User: The site on SoxR, a bacterial redox-sensitive transcriptional activator, combines charged arginines, aromatic tyrosines, small helical residues and exposed backbone. How can a nanobody complement such mixed chemistry?

Target: MPGQAFKKDPLLPIGEITKRSGVAASALRYYESLGLISSSRQGSSRRFFPRSTLRRVAFIIFAQKIGYSLDEIGKQLARLPTDKLPTNDDWQALSRGWKQQVAQRINELQRLDMDLDHCIGCGCLSLQHCKLANPNDSAGNGGTGPRRWLSDEMPEQE

Starting nanobody: QVQLVESGGGLVQAGGSLRLSCAASGSSYKYVFMGWYRQAPGKQRELVATIDSGGEIDYADSVKGRFTISRDNAKNTVYLQMNSLKPEDTAVYYCRHDVDPRGRLIDYWGQGTQVTVSS

In silico complex, binder last:
């Protein structure tokens, strides 16, 4: 393949990563301790990160806002190539399910909003009978978790 | 839910000192790091200092040697000792507290305390 070149990926000191990303050095060290990013010392006590780390950090921040745990994010990042710089297609493949996850979160928030109207608007202040606080209590079932809020479907009774 | 309350701000002459405190109330989560940020009028919020759970500290270059961050884990409180204050240190100072209760790093912020350094 004539003319194909990899992008250079120069090392940046941790201070430059914090400046460009807006992420505190303490948070970057935490991400490193979890294996989400990797540094080198270049013969000094200071951490240096590849410039490509900026995109990894942006991915981590955005995925957390979507609702993924750092463990889940680590599994997603592990699918990137390790022997070359990831391409735009590689990053797009990682985020393929993000639109569905965002849509699910929107549905959950819309259901919460409707449930607040029913709990607060009706004058019901009992947490034991409110669907917002105890979604599974009405049937005598000891189940946990807001299953209505995890559904892909909007409530039919709206 | 963690609520952060800053105290210790005020007006001080250049060369003076102030000690900021930030107490966390509500649920106690194990922190990842604590820190201080500041924002001067018309400027972006900037990092001042952080201390992580292992005790590693970072300072902005502009405050290194003048400011000291510390914490009291028993009280869930972080402090910022500010010495040799300059007019350029005038800003609203915000406490930040990052926790990871469920494998997601969550940041909490205080409402801020004003520090004004007169020449």
């Amino acid at each position: 393949m004539p003319g194909q070149a990899f992008k250079k990926d120069p090392l940046l000191p941790i201070g430059e990563i914090t400046k460009r990303s807006g992420v505190a050095a303490s948070a970057l060290r935490y991400y490193e301790s979890l294996g989400l990013i990797s540094s080198s010392r270049q013969g000094s006590s200071r951490r240096f990160f590849p410039r490509s780390t900026l995109r990894r950090v942006a991915f981590i921040i955005f995925a957390q806002k979507i609702g993924y745990s750092l463990d889940e994010i680590g599994k997603q990042l592990a699918r990137l190539p390790t022997d070359k710089l990831p391409t735009n297609d590689d990053w797009q493949a990682l985020s393929r399910g993000w639109k569905q996850q965002v849509a699910q979160r929107i549905n959950e928030l819309q259901r919460l909003d409707m449930d607040l109207d029913h709990c607060i608007g009706c004058g019901c202040l009992s947490l034991q009978h409110c669907k917002l606080a105890n979604p599974n209590d009405s049937a005598g079932n000891g189940g946990t978790g807001p299953r209505r809020w995890l559904s892909d479907e909007m409530p039919e009774q709206e | 839910q963690v609520q952060l309350v800053e105290s210790g701000g005020g007006l001080v002459q250049a060369g003076g000192s102030l000690r900021l405190s930030c107490a966390a109330s509500g649920s106690s989560y194990k922190y990842v790091f604590m820190g201080w940020y500041r924002q001067a009028p018309g400027k972006q919020r900037e990092l001042v200092a952080t201390i992580d759970s292992g005790g590693e500290i970072d300072y902005a270059d502009s405050v290194k040697g003048r400011f000291t961050i510390s914490r009291d884990n028993a009280k869930n409180t972080v402090y910022l000792q500010m010495n040799s204050l300059k007019p350029e240190d005038t800003a609203v100072y915000y406490c930040r507290h990052d926790v990871d209760p469920r494998g997601r790093l969550i940041d909490y912020w205080g409402q801020g305390t004003q520090v004004t350094v007169s020449s």

Model: Every structure and binding outcome here is computed from a modelled interface, not measured. Numbering is sequential along each chain, with no antibody scheme. At the start, the binder's acidic CDR2 faces target Arg29 and Arg47, CDR1 lies against the stretch from target Ala24 to Tyr30, and CDR3 reaches target Tyr30, Tyr31, Gln64 and Leu70.

User: What does V32K do in CDR1?

Model: Predicted affinity decreases sharply. Binder Val32 rests against target Tyr30, whereas the lysine variant has no reliable bound arrangement. A long, charged side chain probably fits poorly where a compact, nonpolar one meets the ring. The starting sequence remains the working design.

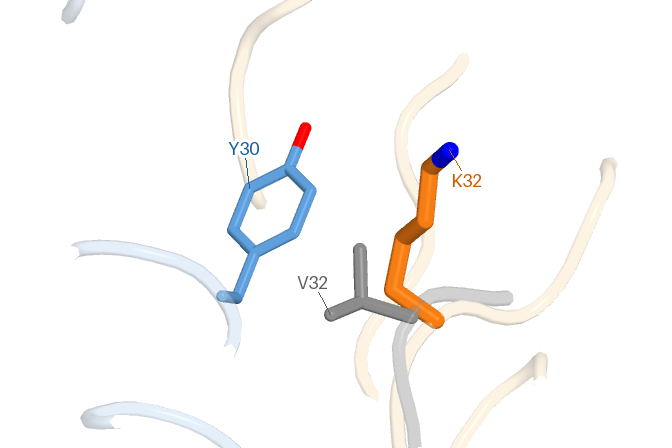
V32K is overlaid on the earlier pose near target Tyr30, with the old side chain gray, the new one orange and the target residue blue. These views use one predicted model apiece and draw its polar contacts as dashes; the text goes by what most predictions agree on, which may be fewer bonds.

User: And F33M, next door?

Model: Predicted binding is about the same. Binder Phe33 contacts target Ala24, Ser26 and Ala27, while methionine keeps only Ser26, and the hydrogen bond from binder Thr50 to that serine disappears. These contacts seem to bring little net benefit. The replacement is not kept.

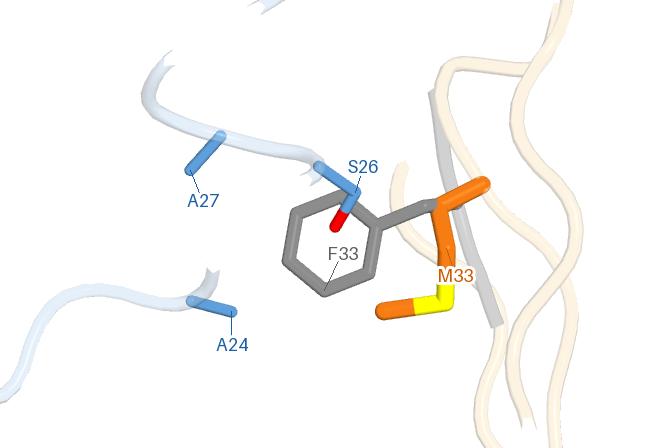
F33M is shown with target Ala24, Ser26 and Ala27.

User: What about R104F and L105A together in CDR3?

Model: The pair is computed to be strongly unfavorable. Binder Arg104 only grazes the target, but Leu105 lies against target Tyr30 and Tyr31, and its backbone hydrogen-bonds to target Gln64. The variant cannot be placed with confidence and is dropped. Losing leucine's nonpolar bulk may be responsible, though this trial cannot separate the replacements.

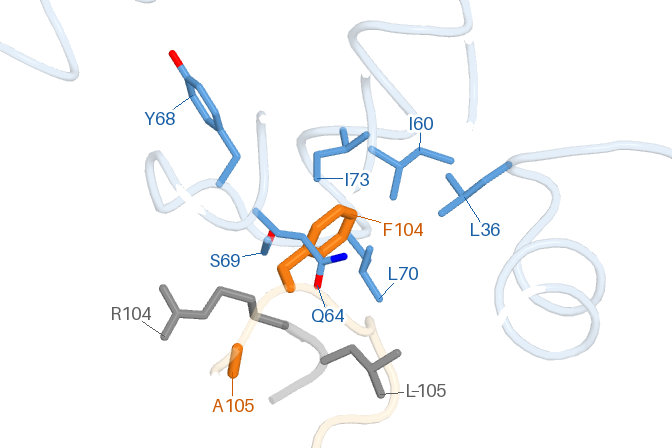
R104F and L105A are overlaid on the earlier pose near target residues including Gln64, Tyr68 and Leu70.

User: What does R104F do alone?

Model: The modelled interface improves. Where arginine skims target Gln64, Gly67, Tyr68 and Leu70, phenylalanine settles against the loop formed by target Gly67, Tyr68 and Ser69. A flat ring plausibly covers this surface better than a flexible, charged chain. R104F enters the working design, and the result points to L105A as the pair's liability.

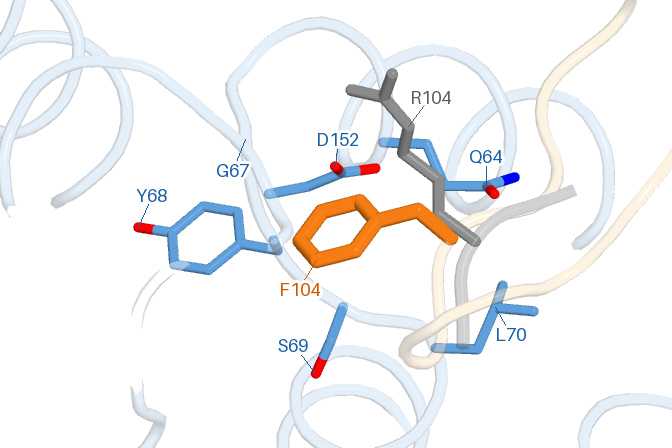
R104F is shown with target Gln64, Gly67, Tyr68, Ser69 and Leu70.

User: How does D100L fare?

Model: It is a far poorer predicted binder. Binder Asp100 both touches target Tyr30 and hydrogen-bonds to it, and with leucine no dependable pose emerges. Leucine is similarly branched, but its side chain cannot hydrogen-bond, which suggests that polarity matters here. Asp100 stays.

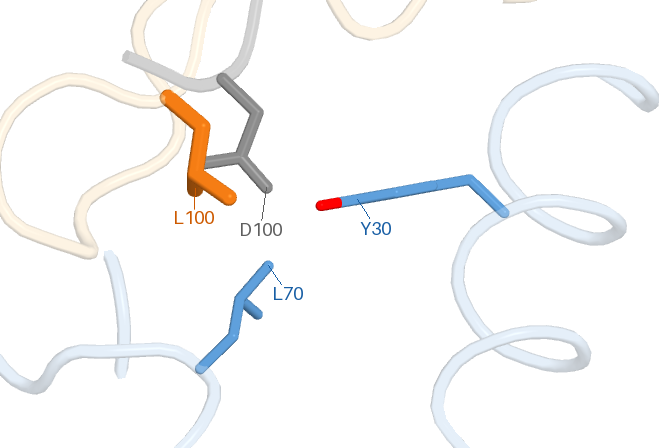
D100L is shown with target Tyr30 and Leu70.

User: What happens with G103Y?

Model: The modelled interface deteriorates severely. Binder Gly103 makes a backbone-to-backbone hydrogen bond with target Leu70, while the tyrosine variant lacks a convincing placement. Glycine probably permits a close approach or a loop shape that a bulky residue prevents, and it is retained.

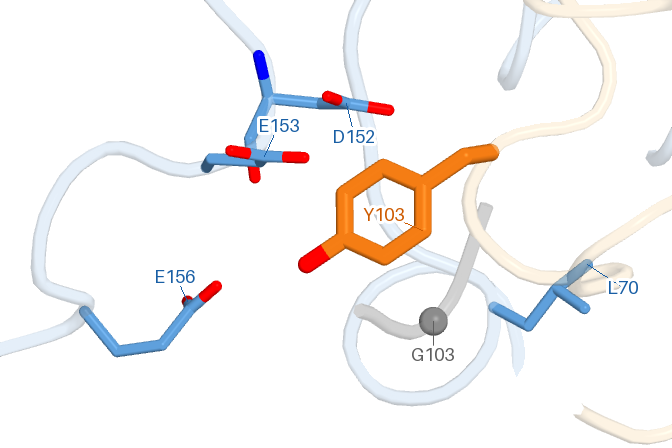
G103Y is overlaid on the earlier pose near target Leu70, Asp152, Glu153 and Glu156.

User: And Y29N, in the binder's CDR1?

Model: Predicted affinity is essentially unchanged. Neither tyrosine nor asparagine makes a lasting contact with the target from this position, so there is apparently little to gain or lose. The working design keeps its tyrosine.

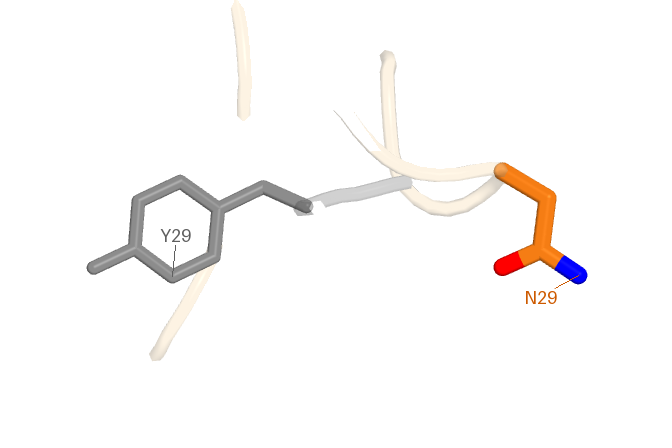
Y29N is shown with the old binder overlaid on the new pose and no target residue near enough to draw.

User: What does R102K do?

Model: It is computed to be neutral. Binder Arg102 only brushes target Ser69, and lysine does likewise. Both are positive, so this trial suggests that arginine's particular shape is dispensable but leaves the role of charge untested. Arg102 remains.

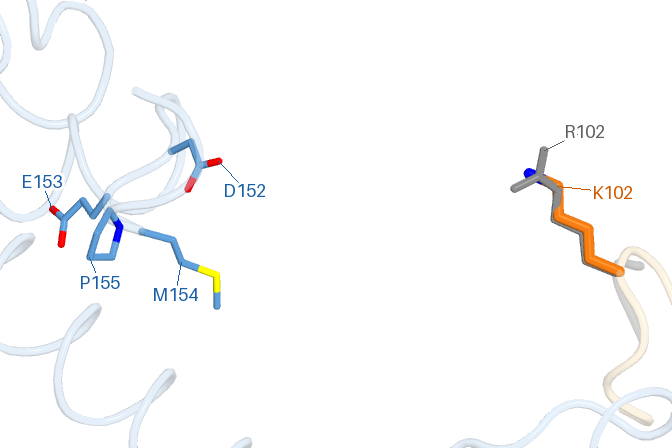
R102K is shown with target Asp152, Glu153, Met154 and Pro155.

User: What about F33A in CDR1 together with D107P in CDR3?

Model: This variant is predicted to bind better. Binder Ala33 gives up the ring's contacts with target Ala24 and Ala27 and scarcely reaches Ser26, which also loses its hydrogen bond to binder Thr50. Binder position 107 has no persistent target contact before or after. The contacts do not explain the gain, and this trial alone credits neither replacement. Both join R104F in the working design.

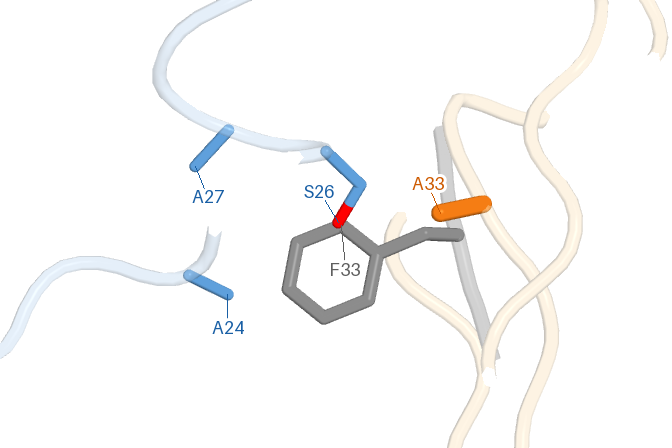
F33A is shown with target Ala24, Ser26 and Ala27.

User: How does L105N compare with that design?

Model: It is predicted to bind much worse. Binder Leu105 sits against target Tyr30 and Tyr31, and asparagine leaves the complex without a trustworthy pose. Together with the earlier alanine result, this suggests a need for nonpolar bulk, which neither a methyl group nor a polar amide supplies. Leucine stays.

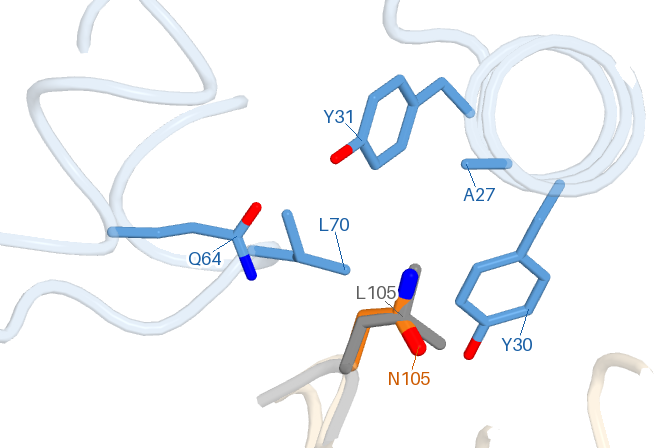
L105N is shown with target Ala27, Tyr30, Tyr31, Gln64 and Leu70.

User: And D100E?

Model: Predicted affinity decreases. Glutamate keeps both the hydrogen bond and the packing that binder Asp100 has with target Tyr30, so the contacts alone do not account for the loss. The extra methylene may make the same interaction more strained or more costly to hold still. Aspartate is retained.

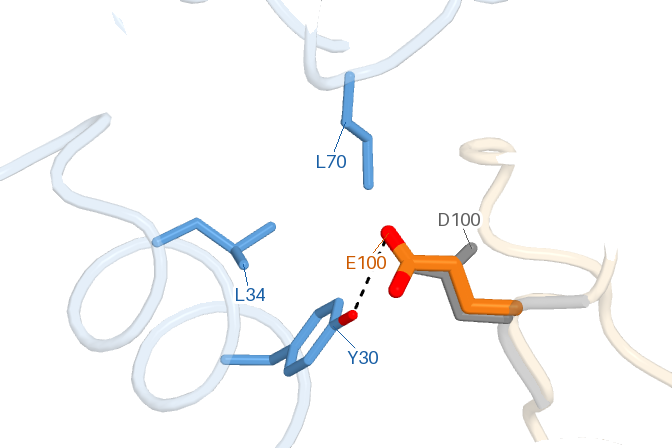
D100E is shown with target Tyr30, Leu34 and Leu70.

User: What does A33F do, with binder Pro107 still in place?

Model: It is computed to be highly unfavorable. The restored ring presses against target Ser26 and Ala27, where alanine hardly meets Ser26, so more contact need not help. This trial isolates position 33 and supports alanine, at least alongside Pro107. A small residue may let the binder sit more comfortably against the target helix, which would also fit the lack of gain from the still bulky methionine. Ala33 stays.

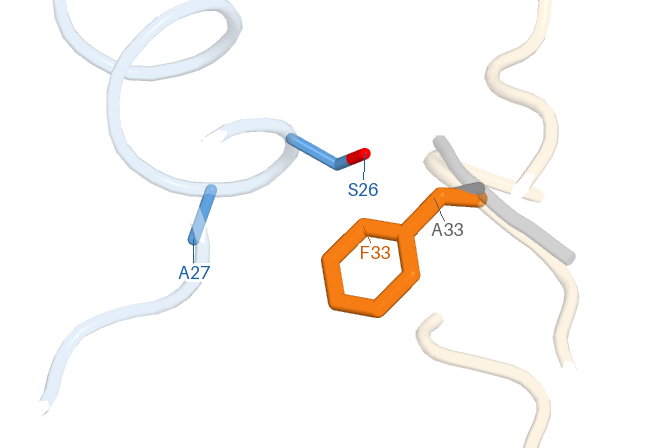
A33F is shown with target Ser26 and Ala27.

User: What about E56I in CDR2?

Model: Predicted binding holds roughly level. Binder Glu56 lies along target Arg29 and forms a salt bridge with target Arg47, while isoleucine keeps only the Arg29 contact. The bridge may be worth little, or nonpolar packing may offset its loss. The working design keeps Glu56.

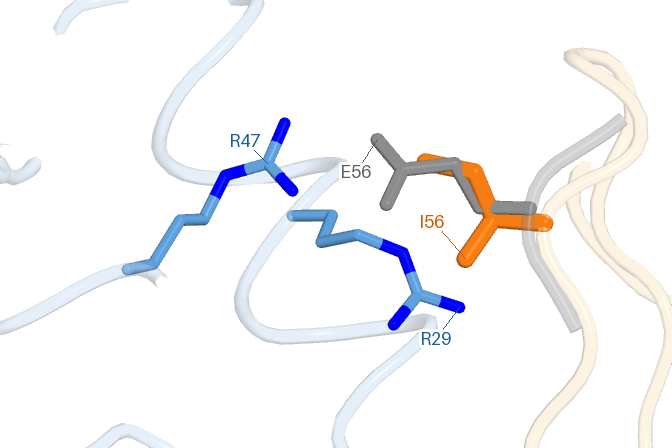
E56I is shown with target Arg29 and Arg47.

User: And D52R, in the same loop?

Model: The result is a much poorer predicted binder. Binder Asp52 forms a salt bridge with target Arg29, and the arginine variant finds no well-defined pose. Reversing the charge probably turns attraction into repulsion, although added bulk could also contribute. Asp52 is kept.

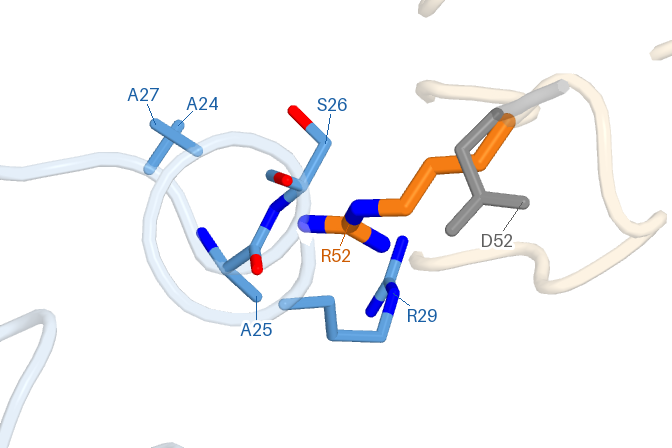
D52R is overlaid on the earlier pose near target Ala24, Ala25, Ser26, Ala27 and Arg29.

User: What does P101I do in CDR3?

Model: Predicted affinity increases. Neither proline nor isoleucine touches the target consistently, and binder Leu105 loses its contact with target Tyr30, so the contacts offer no explanation. Removing proline's backbone constraint might let the loop settle differently. P101I is carried into the working design.

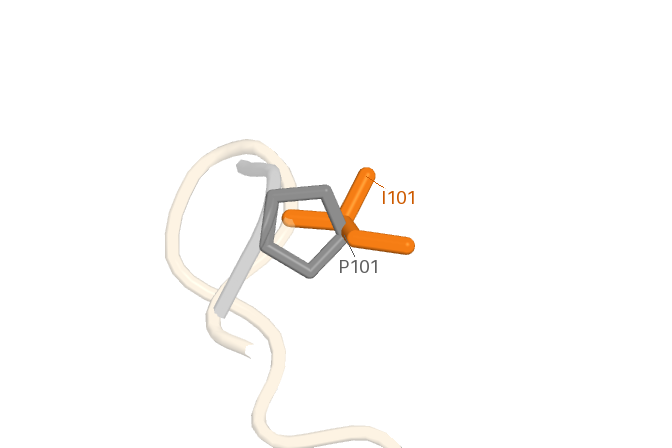
P101I is shown with no target residue near enough to draw.

User: Which design comes out best overall?

Model: The one carrying F33A, P101I, R104F and D107P. It is predicted to bind far better than the starting nanobody, with moderate confidence in its modelled interface.

Its sequence: QVQLVESGGGLVQAGGSLRLSCAASGSSYKYVAMGWYRQAPGKQRELVATIDSGGEIDYADSVKGRFTISRDNAKNTVYLQMNSLKPEDTAVYYCRHDVDIRGFLIPYWGQGTQVTVSS

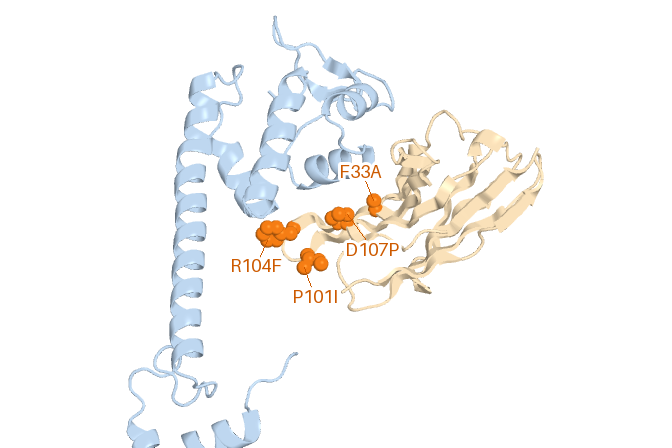
The whole final complex shows the target in pale blue and the binder in pale orange, with side chains that differ from the start as orange spheres.

User: So what does this target want from a binder?

Model: The predictions favor matching each patch's chemistry. Target Tyr30 is met by the binder's compact, nonpolar Val32 and its short, hydrogen-bonding Asp100. Target Arg29 pairs with binder Asp52, Glu56 and Asp58, though position 56 tolerates isoleucine and position 58 is untested. Along target Gly67 to Leu70, binder Gly103 supplies a backbone hydrogen bond and Phe104 an aromatic face.

They also favor a small residue at binder position 33, at least with Pro107, and isoleucine at 101 for reasons the contacts leave open. Leucine is preferred at 105 where tested, although it is not among the final design's steady contacts. On the binder, the predictions argue against lysine at 32, arginine at 52, a longer or nonpolar side chain at 100, bulk at 103, and a small or polar residue at 105.